# Editing a minibinder against a Gfo/Idh/MocA-like protein

The target was a Gfo/Idh/MocA-like oxidoreductase N-terminal domain-containing protein from Acidobacteriota.

Target sequence, possibly a single domain of the protein: MKTIPAVLFTLLAGLPVTAADLRLGLVGTDTSHVTAFARLLNDPAVPDHVPGARITAAYKGGTADNPTSSKYVEKYAEELRSKWGVEIVPRIEDLCGKVDAILLTSVDGRPHLEEARRIFTCRKPVWIDKPLASTLEDAREIARLARQSGVTWWTSSSLRFADMTTRLKSDGITGVITWGPGPFEEHHHLDLSWYAIHPIEMLYTLMGPGCVEVTRTYTEDADVITGRWKDGRIGTARAARPYGTYGAVVFRGKEVLQSDPKASVGYRGLVVEIVNSFRAGTIPVPVEESLEIFSFMDAALRSKQSGGAPQTLR

Starting minibinder, 69 residues: MLTQEEKIENFIEESKMLKKKYERNMANLKEKMEEDKDDPEFQEFLKAQLAFAVKMYERRMKKAAEKLN

Modelled complex:
Amino acid sequence: MKTIPAVLFTLLAGLPVTAADLRLGLVGTDTSHVTAFARLLNDPAVPDHVPGARITAAYKGGTADNPTSSKYVEKYAEELRSKWGVEIVPRIEDLCGKVDAILLTSVDGRPHLEEARRIFTCRKPVWIDKPLASTLEDAREIARLARQSGVTWWTSSSLRFADMTTRLKSDGITGVITWGPGPFEEHHHLDLSWYAIHPIEMLYTLMGPGCVEVTRTYTEDADVITGRWKDGRIGTARAARPYGTYGAVVFRGKEVLQSDPKASVGYRGLVVEIVNSFRAGTIPVPVEESLEIFSFMDAALRSKQSGGAPQTLR
Amino acid sequence: MLTQEEKIENFIEESKMLKKKYERNMANLKEKMEEDKDDPEFQEFLKAQLAFAVKMYERRMKKAAEKLN
């Protein structure tokens, strides 16, 4: 019997009882993430299946002036419908009565604020895909609206939960260097929010919050963004163009620990955390840390605009 | 003030560096395209990065050549 709310089954450890899957709604079908998530969640036969939730309904969305979005929104919506049995709804609000939690998956960060405003009227838990927004102002407004509505929510890059990153987490970290790709998208005011968010999220996973000042060295080929933490530590992210590999180095006292270049950067770790969060009512990434990441990227933009001068977070 | 011979030497060295960087970028992008060949949205994204790499190379080569004059 799969209609029992998931939170209730944890009281029955050791009994042969199945819990009902959470019903998940999508807002935005314009990214390959939605079909990748549907494969992991909706097909119990795949070896990397994540139990506990299914995608059951979706609102298409789409951003007309972003070809990454406009070319694929209809294709992925049809795949969700025909392959994964997902109901396509004409309005965001139609999800409210059909799902237990919502994934905001629109690939472009610009519509996220207005999509979130409508999503929060459902009063359901929400996960928001990167980028949370395209500006610091919008990121802060999303957080304000969620708080005002009493909605639990969080956001992250998949790299935060990838094996490459999680294997390096520990106490006693004295510094971190991360790297990844960093192409820009012309409509995103926070230029690092489009793709460099990935190595920045890795950086924050390993360093934690507390950055107070940022210096950015920019060339067309790459960015190096160095943050000074309140406690005296230094953390650095490198973002490569046109593309690049992912990795990290962690300094811990006398030790220097490096990521395995062959470690997974796939989505499974993130999907597990999303399901666990929705079932347990937990928030794996504190909202204040996510907002600091946007303040970090805002300071980095100001540093670039000032010839590389240090800029405080605001 | 550089001699013409010094300008030519500088151009030759800059051109070698620009070509190496371009070839590395193209090889890396093509490798990634093969690894993720079953993701058509990501293939379109990678095609945009190929175009970026070509334009960057052409622009930088033009600027390098202008220094000969």

Every structure and every verdict on binding below came from computation, and none from measurement.

## Step 1. Positions 29 and 56

At first pass, valine in place of the binder's Leu29 and arginine in place of its Met56 seemed neutral for predicted binding. In helix 1, the smaller valine still rested against target Pro242. In helix 2, Met56 had lain against target Glu220. Arginine kept that contact, hydrogen-bonded to the Glu220 backbone and formed a salt bridge with target Asp221.

The new polar contacts brought no net gain, perhaps because pairing charges costs them some of their hydration, although the edits could also have offset each other. The starting sequence remained the working design.

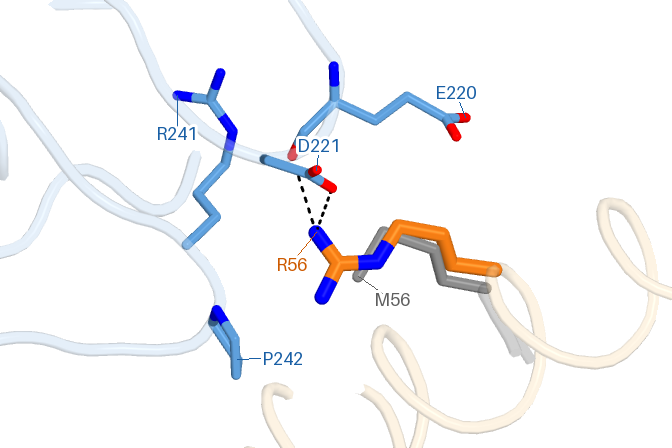
Arginine (orange) in place of binder Met56 (gray), with target Glu220, Asp221, Arg241 and Pro242 in blue. Dashes in these pictures mark polar contacts in a single prediction; the discussion ignores those that don't recur across predictions.

## Step 2. Position 60

The thing to know about glutamine in place of Arg60 was that it strengthened the predicted interaction with the target. The arginine, in helix 2, had formed salt bridges with target Glu220 and Asp221. Glutamine replaced these with a hydrogen bond to Asp221.

The contacts alone did not explain the gain. One possibility was that, with binder Arg59 and Lys21 already engaging this acidic loop, a shorter, neutral side chain eased the crowding of positive charge. Gln60 entered the working design.

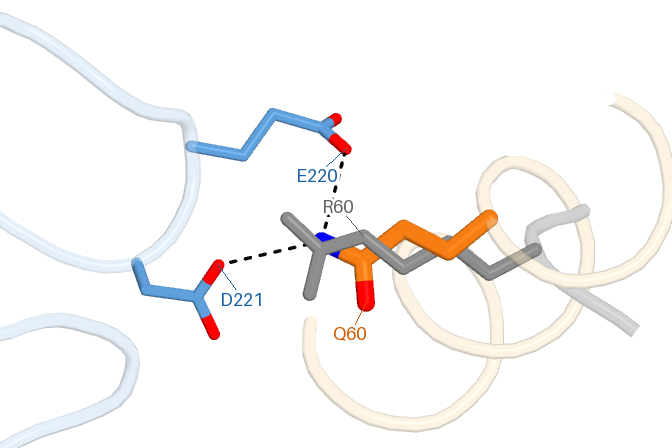
Glutamine in place of binder Arg60, with target Glu220 and Asp221.

## Step 3. Position 49

With arginine in place of Gln49, computed binding was far worse. The glutamine, midway along helix 2, had fitted against target Pro183 and Pro242. The variant could not be placed reliably on the target, so its contacts were unknown.

A long, charged side chain may have been hard to accommodate beside these prolines in this particular sequence, but that fell short of a general rule about the position. Gln49 stayed.

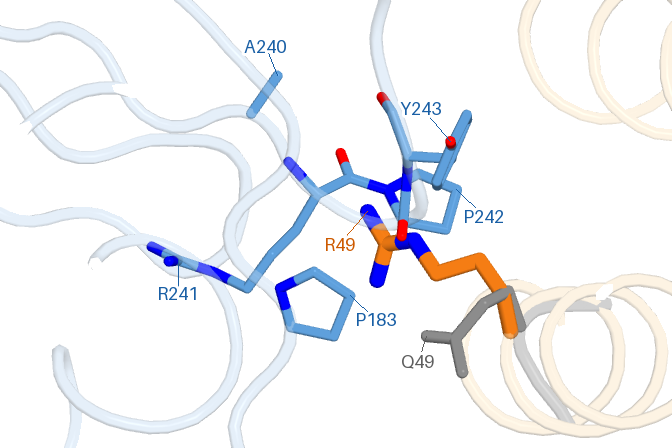
Arginine in place of binder Gln49, laid onto the earlier design's pose, with target Pro183 and Ala240 through Tyr243.

## Step 4. Position 41

The next edit was lysine in place of Glu41, and predicted binding worsened sharply. Near the start of helix 2, the glutamate had nestled among target Thr31, Thr68, Tyr72 and Tyr76, with hydrogen bonds to the backbone and side chain of target Ser32. No dependable model of the lysine complex emerged.

A carboxylate accepts hydrogen bonds, whereas the ammonium group of lysine donates them, so the edit probably removed an acceptor that this pocket needed. It was discarded.

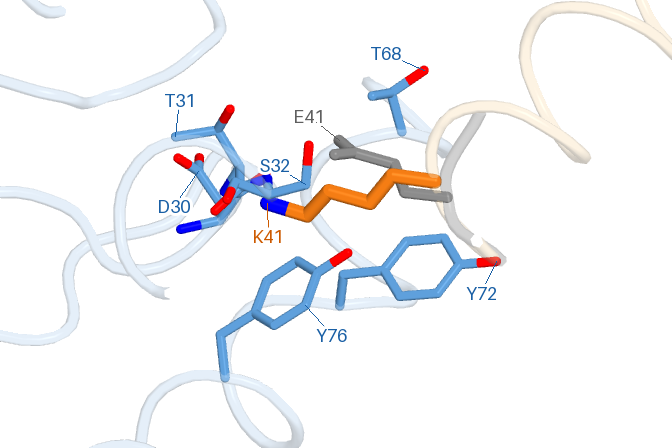
Lysine in place of binder Glu41, laid onto the earlier design's pose, with target Asp30, Thr31, Ser32, Thr68, Tyr72 and Tyr76.

## Step 5. Positions 28 and 40

The binder bearing leucine in place of Asn28 and glutamate in place of Pro40 was expected to hold the target better than the working design. Asn28, in helix 1, had made no lasting contact, whereas leucine settled against target Gly244. Pro40, at the head of helix 2, had only grazed target Tyr72 and Lys75. Glutamate formed a salt bridge with Lys75 and a backbone hydrogen bond to Tyr72. Binder Leu29 also reached target Tyr243, and binder Glu41 gained a hydrogen bond to target Tyr76.

Covering the exposed backbone of a glycine and pairing a lysine's charge were both plausible benefits, but their shares could not be separated. Both edits were carried forward.

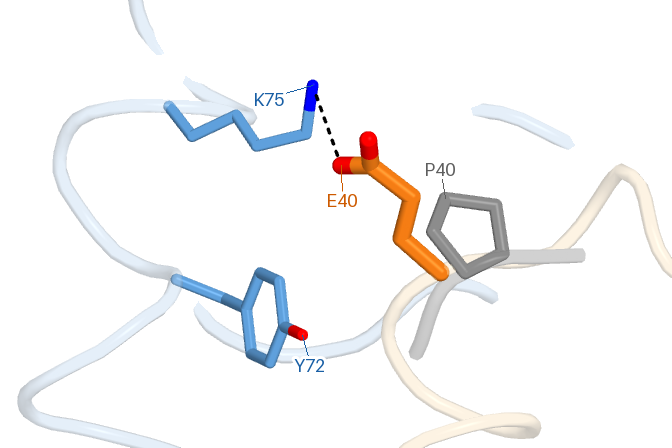
Glutamate in place of binder Pro40, with target Tyr72 and Lys75.

## Step 6. Position 52

Leucine in place of Phe52 gave a binder predicted to be about on par with the working design. The helix 2 phenylalanine had leaned on target Arg241 and Pro242, while leucine reached only Pro242. Binder Met56 picked up contacts with both, and binder Gln60 hydrogen-bonded to target Glu220. Meanwhile, binder Leu29 and Gln49 lost touch with target Pro242 and Pro183, respectively, and the bond from binder Glu41 to target Tyr76 lapsed.

Neighboring side chains seemed to make up for the missing ring. Phe52 was retained.

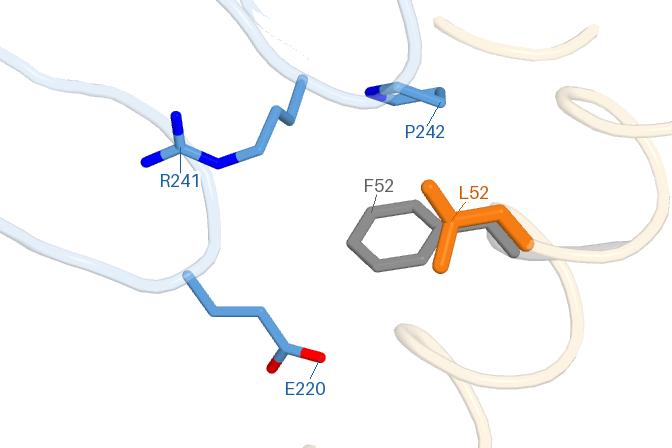
Leucine in place of binder Phe52, with target Glu220, Arg241 and Pro242.

## Step 7. Position 27

On a quick look, glutamate in place of Ala27 made little difference to modelled binding. Neither side chain at this helix 1 position engaged the target steadily, so the added charge probably faced solvent. Binder Glu41 lost a hydrogen bond to target Ser32, and binder Glu44 lost its packing against target Lys71, without evident cost. The working design was unchanged.

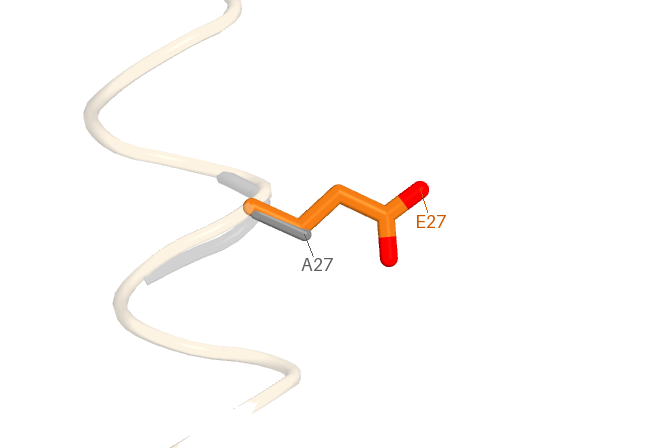
Glutamate in place of binder Ala27, with no target residue near enough to be drawn.

## Step 8. Positions 22, 24 and 44

The main point about phenylalanine in place of Tyr22, leucine in place of Arg24 and aspartate in place of Glu44 was that together they strengthened the computed interaction. Positions 22 and 24, in helix 1, had no persistent target contact before or after. In helix 2, Glu44 had lain against target Lys71 and paired with its charge. The shorter aspartate gave up the packing, kept the salt bridge and added a hydrogen bond to target Tyr72.

Binder Glu41 gained a backbone hydrogen bond to the same tyrosine but lost a bond to target Ser32, and binder Leu29 parted from target Tyr243. Aspartate may have placed its carboxylate better against the target helix, though the other edits could have helped through the binder's own fold. All three joined the working design.

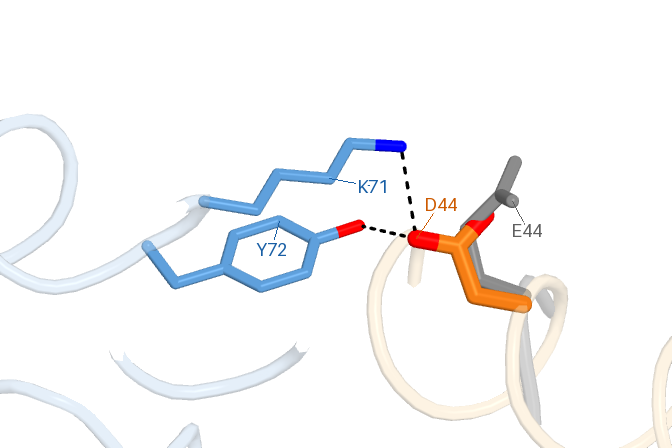
Aspartate in place of binder Glu44, with target Lys71 and Tyr72.

## Step 9. Positions 42, 48 and 49

With methionine in place of Phe42, glutamate in place of Ala48 and arginine in place of Gln49, all in helix 2, predicted binding was essentially unaffected. Phe42 had rested on target Tyr243, whereas methionine merely brushed target Tyr195, and binder Leu28 also lost contact with Tyr243. Position 48 stayed clear of the target. Arg49 lay against target Pro183 and Pro242 and hydrogen-bonded to the Pro242 backbone.

The arginine that had been so costly in step 3 was thus tolerated in this altered setting. None of the edits was kept.

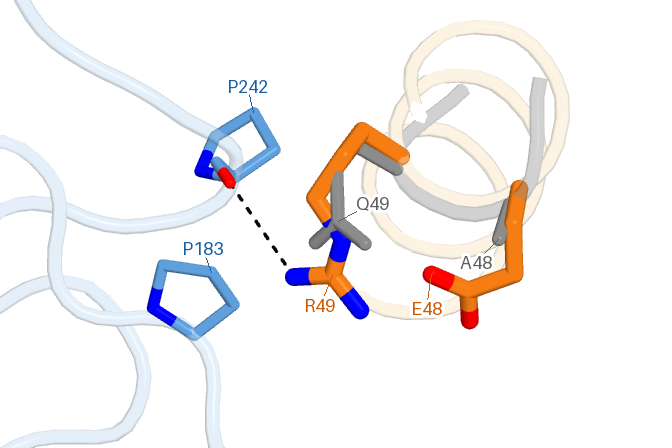
Arginine in place of binder Gln49 and glutamate in place of binder Ala48, with target Pro183 and Pro242.

## Step 10. Positions 27 and 49

Here the edits were glutamate in place of Ala27 and arginine in place of Gln49, and computed binding held. Position 27 again found no steady partner. Arg49 met target Pro183 and Pro242 as glutamine had, presumably through its aliphatic stem.

Tolerance of arginine therefore did not require Glu48. The edits adopted since step 3 may have secured the binder well enough to accommodate it. It offered no apparent advantage, and the working design stood.

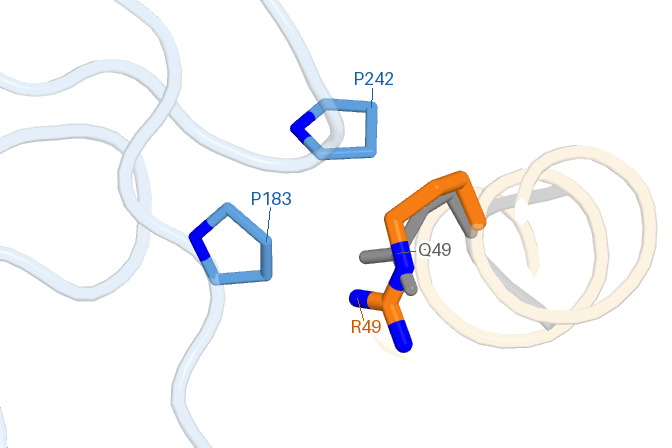
Arginine in place of binder Gln49, with target Pro183 and Pro242.

## Step 11. Positions 25, 39 and 56

The binder bearing leucine in place of Asn25, phenylalanine in place of Asp39 and tyrosine in place of Met56 was predicted to stick far less well than the working design. Asn25, in helix 1, had contacted target Pro242. Asp39, in the loop between the helices, had skimmed target Ser32, and Met56 had covered target Glu220 and Asp221.

The variant's position on the target was too uncertain to interpret. Aromatic bulk might have crowded either polar site, or losing Asp39 might have destabilized the start of helix 2, since aspartate often caps helices. No single edit could be blamed, and all were dropped.

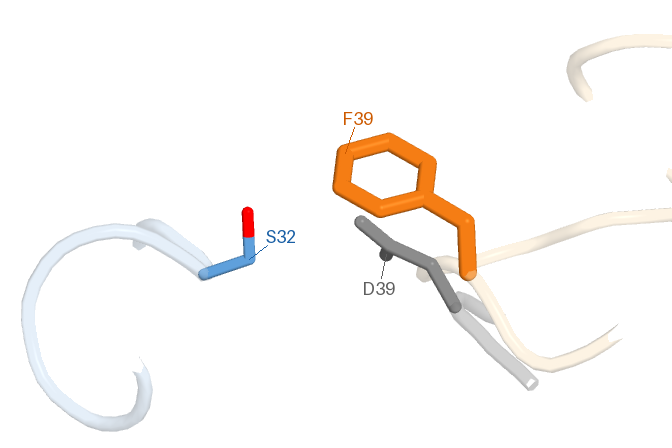
Phenylalanine in place of binder Asp39, laid onto the earlier design's pose, with target Ser32.

## Step 12. Positions 1 and 63

Proline in place of Met1 and arginine in place of Lys63 left expected affinity roughly level with that of the working design. The binder's first residue had no stable contact in either form. Lys63, late in helix 2, had also lacked one, but arginine formed a salt bridge with target Glu220. As in step 1, further charge pairing at this acidic loop came without a net gain, and neither edit was adopted.

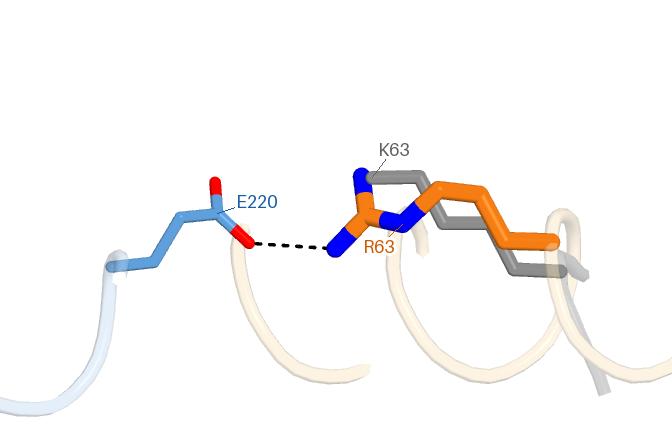
Arginine in place of binder Lys63, with target Glu220.

## Step 13. Positions 24, 40 and 56

In brief, arginine in place of Leu24, proline in place of Glu40 and arginine in place of Met56 hurt predicted binding. Position 24 remained out of contact. Pro40 preserved the backbone hydrogen bond to target Tyr72 but lost the packing against it and the salt bridge with target Lys75. Arg56 kept methionine's contacts, adding a salt bridge with target Asp221 and hydrogen bonds to the backbone of target Glu220 and Arg241.

Because Arg56 had belonged to a neutral pair in step 1, the reversions were the likelier cause, particularly the loss of Glu40, though neither was tested alone. The edits were set aside.

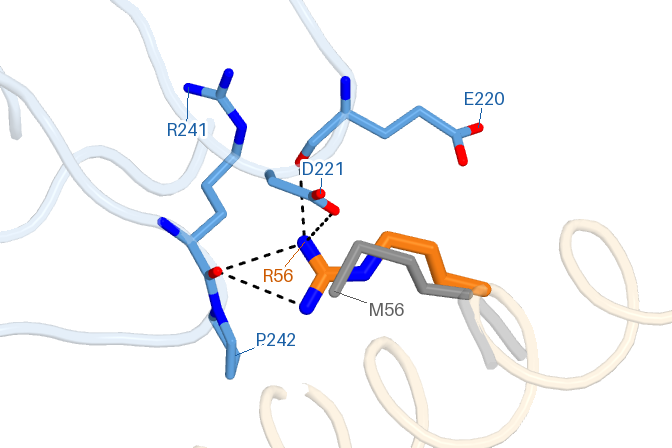
Arginine in place of binder Met56, with target Glu220, Asp221, Arg241 and Pro242.

## Step 14. Position 42

What mattered about proline in place of Phe42 was that it weakened the modelled interaction. The ring's contact with target Tyr243 vanished, and proline made no lasting replacement. Binder Leu29 reached Tyr243 and binder Glu41 regained a hydrogen bond to target Ser32, but these did not compensate.

Methionine had also given up Tyr243 in step 9, among other edits and without a net penalty. Proline's small size or its tendency to disturb a helix may therefore have added to the loss. Phe42 stayed.

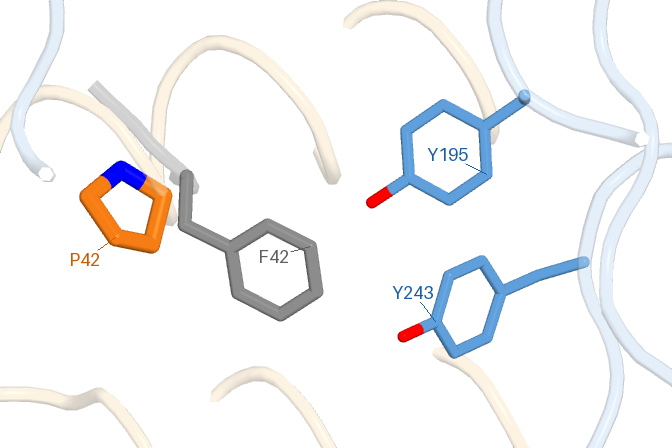
Proline in place of binder Phe42, with target Tyr195 and Tyr243.

## The resulting design and the target's preferences

The best design was the one reached in step 8, carrying Phe22, Leu24, Leu28, Glu40, Asp44 and Gln60. Its predicted binding was far better than that of the starting binder, and its interface was modelled with confidence.

Final sequence: MLTQEEKIENFIEESKMLKKKFELNMALLKEKMEEDKDDEEFQDFLKAQLAFAVKMYERQMKKAAEKLN

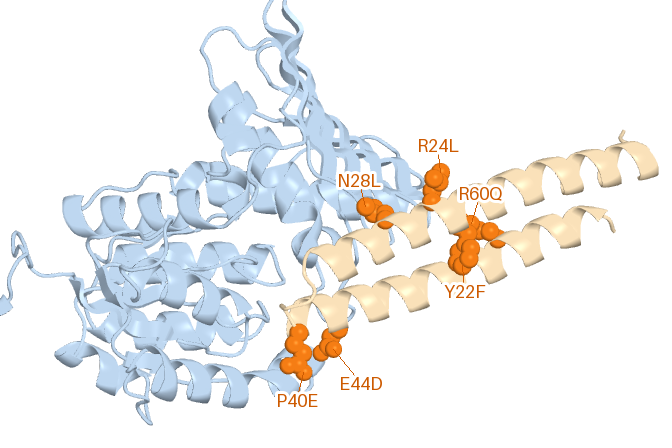
The final complex, with the target pale blue, the binder pale orange and the side chains that differ from the start as orange spheres.

The predictions favored acidic side chains at the start of binder helix 2. Glu41 occupied the pocket around target Ser32, Tyr72 and Tyr76, while Glu40 and Asp44, each adopted alongside other edits, paired with target Lys75 and Lys71.

Around target Pro183 and the loop from Arg241 to Gly244, the favored surface was largely nonpolar: binder Leu28, Leu29, Phe42, Phe45, Phe52 and Ala53, joined by Asn25, Lys32 and Gln49. Leucine served about equally well at position 52. At target Glu220 and Asp221, the models retained binder Lys21, Met56 and Arg59 but preferred neutral glutamine at position 60, and variants with arginine at 56 or 63 gained nothing.

The predictions argued against lysine at 41, proline at 42, the combination of Leu25, Phe39 and Tyr56, and that of Arg24, Pro40 and Arg56. They also favored leaving glutamine at 49, where arginine was at best tolerated.